The target was a DUF4411 family protein from the Terrabacteria group.

Target sequence: MEPRFLIDTNCVVTPYNDYYCPRYALSNPFWERMRQLVKSGEVGILTLVRDEIVRGAQEGDWLAEWVQSVADEVINPKQNSEIVDNYGEIMRYIANPINVFSRNAQQSWMRDGAADPWLVASTREYNAVIITFEKCVRRVPNQLAAGAKIPNIAHEYGVSCISLFDFMEKKNF

Starting minibinder sequence: MEPKTFRKIKRWIRELAQQYKETYAPEGLTPEIIQNNIEDAKWEATFIHGALGGDDEAEKQELFDIIEEEQYK

Co-folded model of the target and the binder:
Amino acid sequence: MEPRFLIDTNCVVTPYNDYYCPRYALSNPFWERMRQLVKSGEVGILTLVRDEIVRGAQEGDWLAEWVQSVADEVINPKQNSEIVDNYGEIMRYIANPINVFSRNAQQSWMRDGAADPWLVASTREYNAVIITFEKCVRRVPNQLAAGAKIPNIAHEYGVSCISLFDFMEKKNF
Amino acid sequence: MEPKTFRKIKRWIRELAQQYKETYAPEGLTPEIIQNNIEDAKWEATFIHGALGGDDEAEKQELFDIIEEEQYK
């Protein structure tokens, strides 16, 4: 089943660190509800997002174990040729000098293991929505772009975004 | 890497190299601009090749050759 939402790395990591720390039992409903939505296929976690979540994790890290509990449902977008084609379009858009992205923005999006271009590419193919905390950055015509955020690039490809908190309201967390 | 995927990357990099020329052609393609285009496109090609699982230096060199070829056409 194709996901209806794809989740950004920070919408897993930030709750773990700041909002729903699992050392407190009151956090358990959040993590169990999210796990069920991933297991059901409603929310997709890309391999690149999983890898970002677990990067540098110590043995026994709770979040790494939580992601492992849904390992069978993790999606490898690189095995879908339509998503790979979308990725190539996004990379050329960011690389194209006429669009005037800063070197830092290009590096952030183009580096090996970066999840963001794959999130946009996959969400476009699935006709889904990206769960992200990111907000559009104002771009001024004829000025060097200081950076690119997921909603900025997603908008170019007709892809919608929703905040984690609006998503939680939508799904009655 | 898988030959079908590498053929896609070669096509993308050729198009990117052409875009560099088109973008700067109205200002004039000085030797300095051509070298900057080559350096920038090679930098970007390295990331795209790696992101799709590329680890073969011969493949990467082939992409670099395409970039230089397009800049000096």

Every structure and binding effect described here was predicted by computation rather than measured.

The first round assessed the binder edit Glu44Ile, and the variant was predicted to bind far more strongly than the starting design. On the binder's second helix, Glu44 had rested against target Ala95 and Met110 and hydrogen-bonded to target Gln106. Isoleucine kept both nonpolar contacts and gave up the hydrogen bond, while binder Ile48 lost touch with Met110. Holding a carboxylate against this greasy patch probably cost more than the hydrogen bond repaid. The variant became the working design.

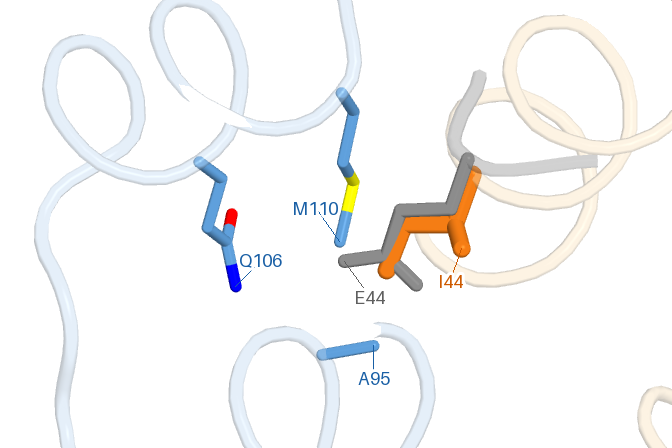
Glu44Ile, with the old side chain in gray, the new one in orange, and target Ala95, Gln106 and Met110 in blue. Dashes in these pictures mark polar contacts in a single prediction; the text goes by what most predictions agree on, which may be fewer bonds.

As for Tyr20Phe, in the second round, the modelled binder held the target about as tightly as the working design. Either ring, projecting from the first helix, lay against target Pro97, which suggested that the hydroxyl added little. Tyr20 stayed.

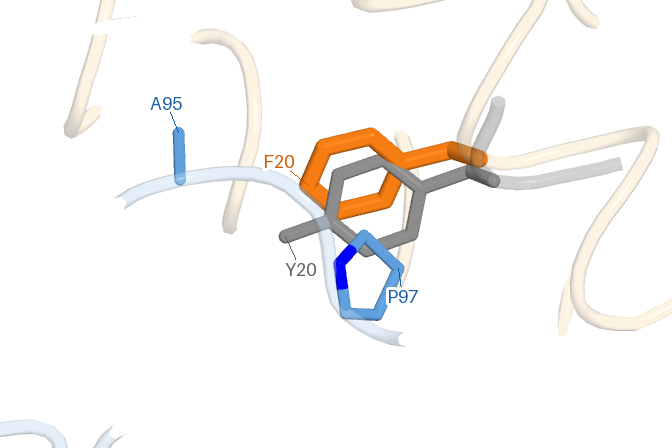
Tyr20Phe, with target Ala95 and Pro97.

The third round tried Gln19Asp, and the computed outcome was a binder likely tighter than the working design. Gln19, on the first helix, had simply leaned on target Asn96. Aspartate preserved that contact, added a hydrogen bond to it, and formed a salt bridge with target Arg92. Binder Trp12 meanwhile exchanged its contact with Arg92 for one with target Tyr87. A negative charge beside the arginine plausibly explained the gain, and the edit was carried forward.

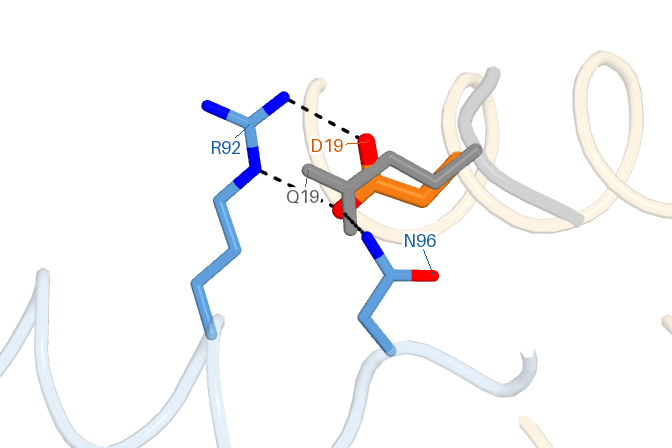
Gln19Asp, with target Arg92 and Asn96.

The Thr23Ala variant of the fourth round brought no real gain or loss in predicted binding. Threonine, on the first helix, had touched target Pro97 and Ile98, whereas alanine reached only the proline. Elsewhere, binder Trp12 and Tyr24 lost their respective contacts with target Tyr87 and Pro97, and binder Trp43 traded target Gln106 for Met110. These shifts apparently mattered little in sum, and Thr23 was retained.

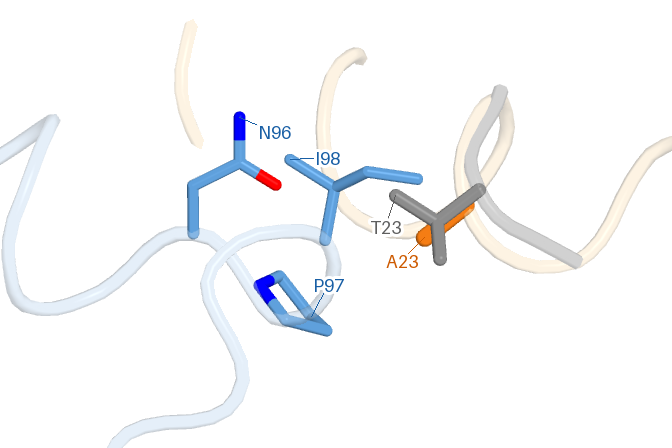
Thr23Ala, with target Asn96, Pro97 and Ile98.

As a result of Leu52Asp, in the fifth round, a great deal of predicted affinity was lost. Leu52, on the second helix, had nestled against target Tyr87 and Trp118. The variant could not be placed reliably on the target, so its contacts were unknown. A short, charged side chain that favors water was presumably a poor partner for those aromatic rings. The edit was discarded.

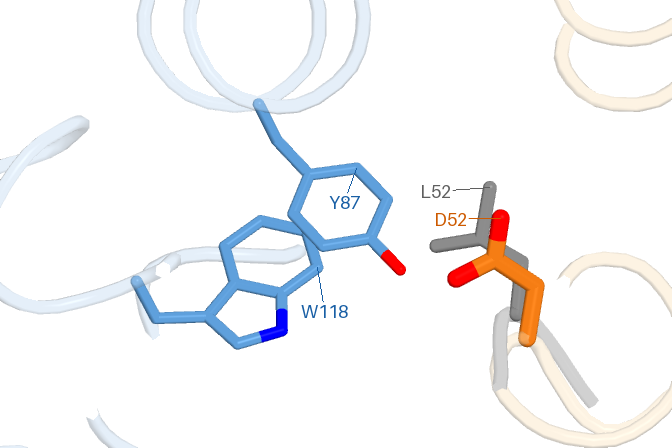
Leu52Asp, with the variant laid onto the earlier design's pose beside target Tyr87 and Trp118.

Against the working design, the sixth round's Trp12Phe was predicted to leave a far poorer binder. The tryptophan, on the first helix, had spanned target Val84, Tyr87 and Gly88, but phenylalanine met only Gly88. Binder Asp19 also lost its hydrogen bond to target Asn96, although binder Arg11 gained a salt bridge with target Asp85. Glycine leaves a shallow hollow on a helix, and the broader indole seemed better able to cover both the hollow and its rim. Trp12 stayed.

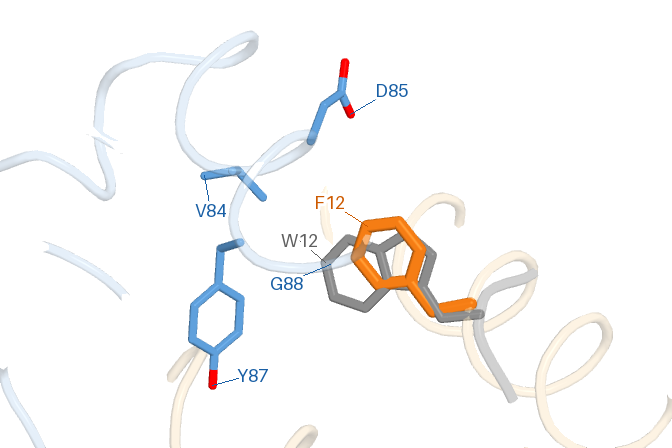
Trp12Phe, with target Val84, Asp85, Tyr87 and Gly88.

The seventh round assessed Tyr24Phe, and the variant was expected to bind about as strongly as the working design. Both side chains at this first-helix position touched target Pro97. As at binder position 20, the ring appeared sufficient without its hydroxyl, and the edit was not adopted.

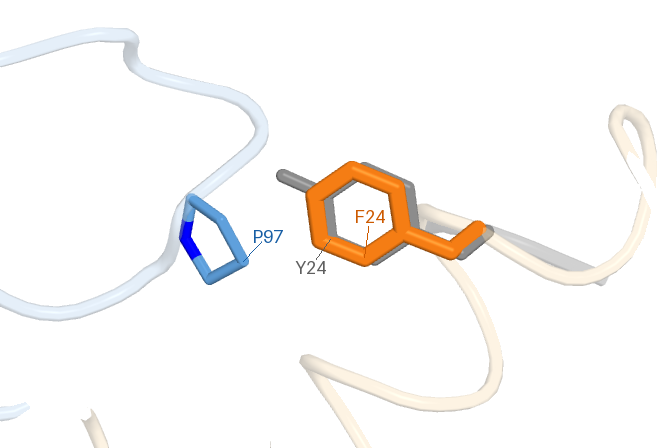
Tyr24Phe, with target Pro97.

With Ile44Met, in the eighth round, the modelled binder held the target more loosely. Methionine met target Ala95 and Met110 just as isoleucine had, so the contacts did not explain the difference. Nonpolar character alone was evidently not the whole requirement, and the compact, branched isoleucine may have fitted with less loss of freedom than a long, flexible chain. The working design kept Ile44.

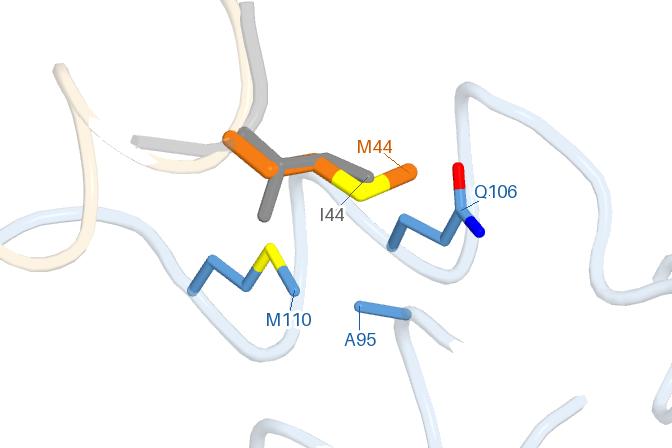
Ile44Met, with target Ala95, Gln106 and Met110.

The ninth round tried Leu52Val, and the computed outcome was a binder likely much looser than the working design. Valine still touched target Tyr87 and Trp118, but contacts shifted elsewhere. Binder Lys8 lost its hydrogen bond to target Ser81, and binder Trp12 and Phe47 parted from target Tyr87 and Gln107, respectively. New packing arose between binder Lys8 and target Asp85, and between binder Ala51 and target Tyr87. The shorter side chain perhaps reached the aromatic pair only by unsettling the wider fit. Leu52 remained.

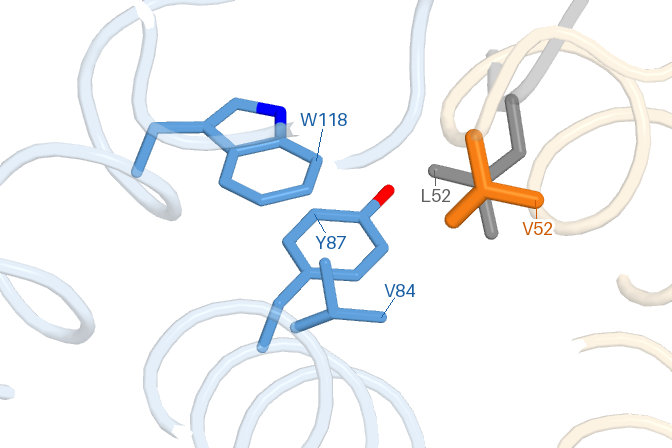
Leu52Val, with target Val84, Tyr87 and Trp118.

The Lys8Tyr variant of the tenth round was dropped, being predicted to bind far worse. Lys8, on the first helix, had made a hydrogen bond to target Ser81 and a salt bridge with target Asp85. Tyrosine only grazed those residues and target Val84, while binder Arg11 took up a salt bridge with Asp85. This round alone could not separate the cost of removing lysine from that of accommodating a bulky ring.

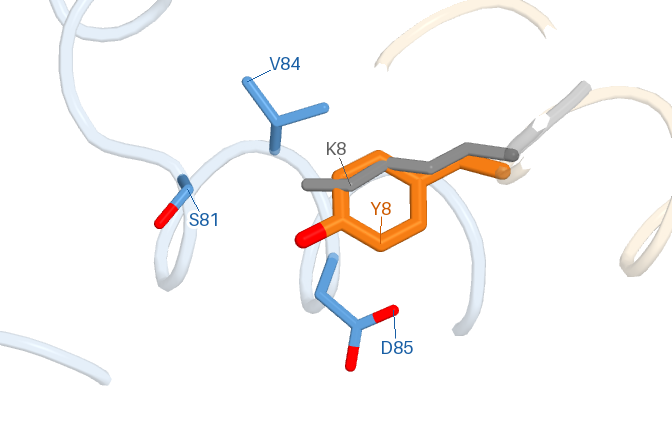
Lys8Tyr, with target Ser81, Val84 and Asp85.

As a result of Leu16Ile, in the eleventh round, predicted affinity was gained. Leucine, on the first helix, had contacted target Ala95, and isoleucine reached both Ala95 and target Arg92. Moving the branch closer to the backbone probably let a side chain of the same size settle against the arginine's hydrocarbon stem. The edit joined Glu44Ile and Gln19Asp in the working design.

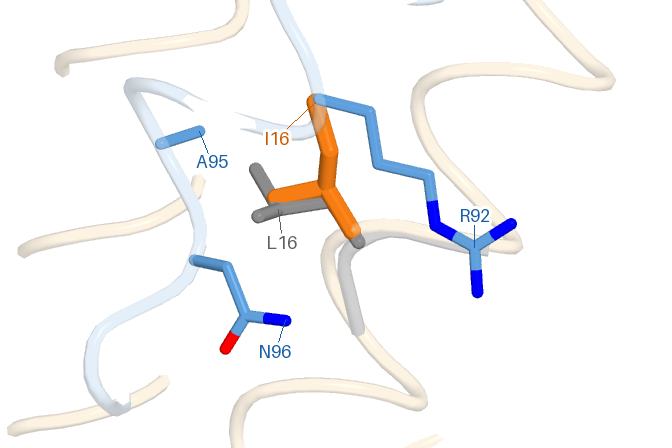
Leu16Ile, with target Arg92, Ala95 and Asn96.

Against this working design, the twelfth round's Glu15Arg was predicted to leave binding essentially unchanged. Glu15, on the first helix, had lain along target Arg92 and formed a salt bridge with it. Arginine kept the packing but brought two positive charges together. The contacts did not account for this tolerance, though water may have screened the charges. Glu15 stayed.

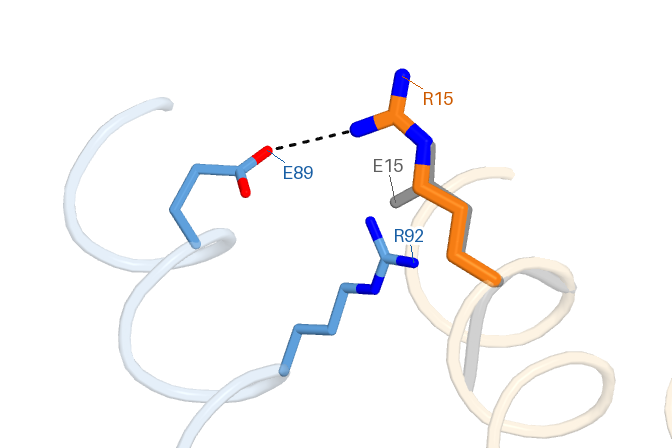
Glu15Arg, with target Glu89 and Arg92.

The thirteenth round assessed Lys8Leu, and the variant was computed to bind about as strongly as the working design. Lysine's hydrogen bonds to the side chain and backbone of target Ser81 disappeared, as did its salt bridge with target Asp85, and leucine merely brushed Val84 and Asp85. Those polar contacts therefore seemed dispensable. The earlier penalty more likely arose from tyrosine itself, although that comparison preceded Leu16Ile. Lys8 was retained.

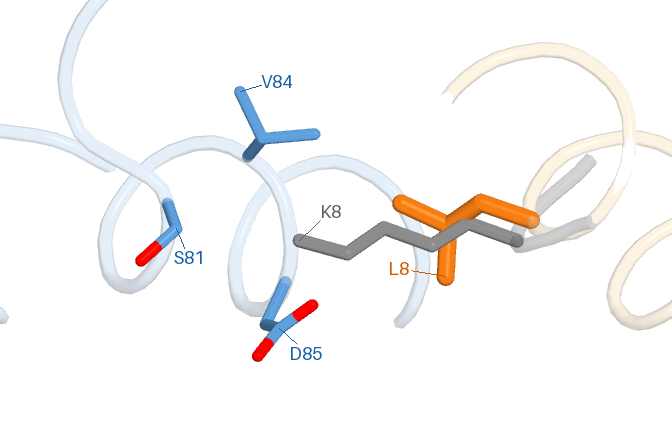
Lys8Leu, with target Ser81, Val84 and Asp85.

As for Glu15Trp, in the fourteenth round, the modelled binder held the target much as the working design did. Tryptophan lay against target Arg92 without the salt bridge. Acidic, basic and aromatic side chains had now all kept this packing and fared alike, suggesting that charge mattered little here. The edit was set aside.

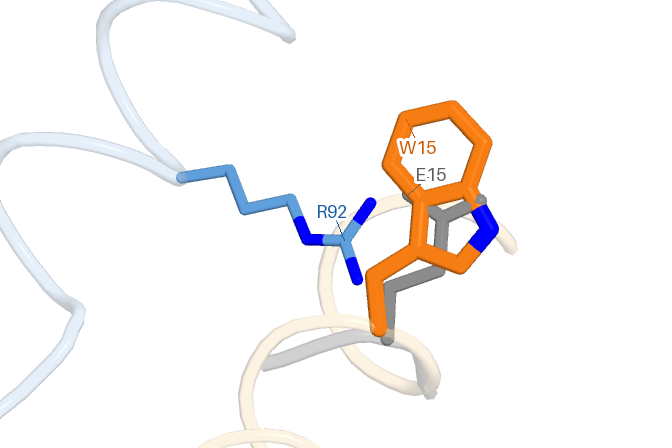
Glu15Trp, with target Arg92.

The fifteenth round tried Ala51Ile, and the computed outcome was a binder likely far looser than the working design. The backbone hydrogen bond from this second-helix position to target Lys78 survived, and isoleucine added contacts with target Met110 and Arg111. Its binder neighbor Leu52, however, lost touch with target Tyr87. The added bulk may have pried apart a more valuable contact than those it created. Ala51 remained.

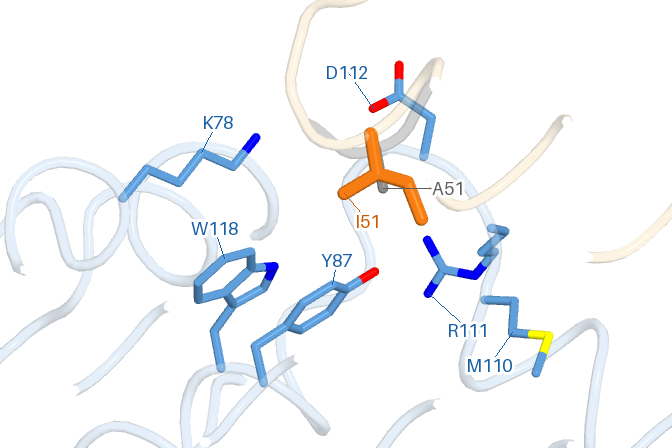
Ala51Ile, with target Lys78, Tyr87, Met110, Arg111, Asp112 and Trp118.

The Gly50Tyr variant of the sixteenth round showed no appreciable gain or loss in predicted binding. Glycine, on the second helix, had scarcely reached target Asp112, whereas tyrosine rested against it. Laying a ring on a charged loop residue presumably offered little reward, and Gly50 was kept.

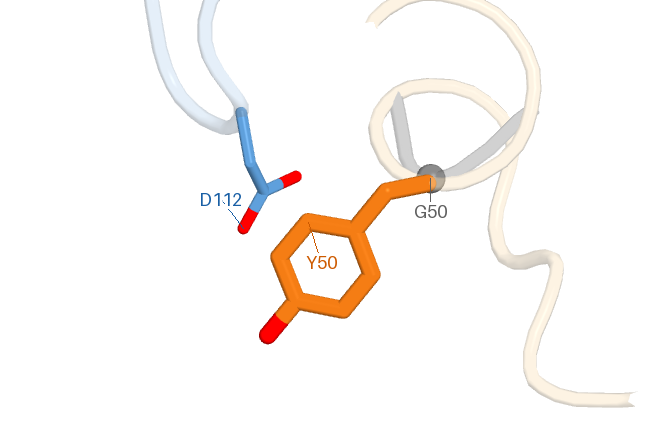
Gly50Tyr, with target Asp112.

The best design overall combined Leu16Ile, Gln19Asp and Glu44Ile. It was predicted to bind far better than the starting design, and its interface was modelled with confidence.

Final sequence: MEPKTFRKIKRWIREIAQDYKETYAPEGLTPEIIQNNIEDAKWIATFIHGALGGDDEAEKQELFDIIEEEQYK

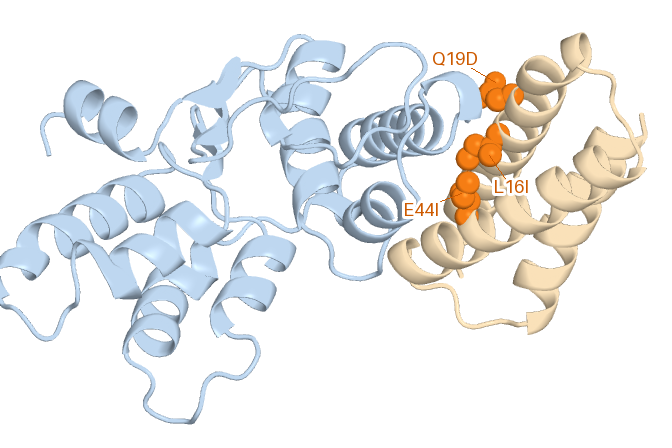
The whole final complex, with the target in pale blue, the binder in pale orange, and the side chains that differ from the start as orange spheres.

Taken together, the predictions favored nonpolar side chains of particular shapes on both binder helices. The first helix did best with a broad tryptophan at position 12 over target Val84, Tyr87 and Gly88, and isoleucine at 16 against target Arg92 and Ala95. The second did best with isoleucine at 44 against target Ala95 and Met110, leucine at 52 against target Tyr87 and Trp118, and a small alanine at 51. Among polar edits, the predictions favored aspartate at 19, beside target Arg92 and Asn96.

Binder positions 15, 20, 23, 24 and 50 tolerated the replacements tried, and position 8 accepted lysine or leucine. Binder Asp40 paired with target Arg103, and binder Trp43, Phe47 and Ile48 supplied further packing, but their importance went untested. The predictions disfavored an acid at 44 or 52, methionine in place of isoleucine at 44, a smaller side chain at 12 or 52, added bulk at 51, and tyrosine at 8.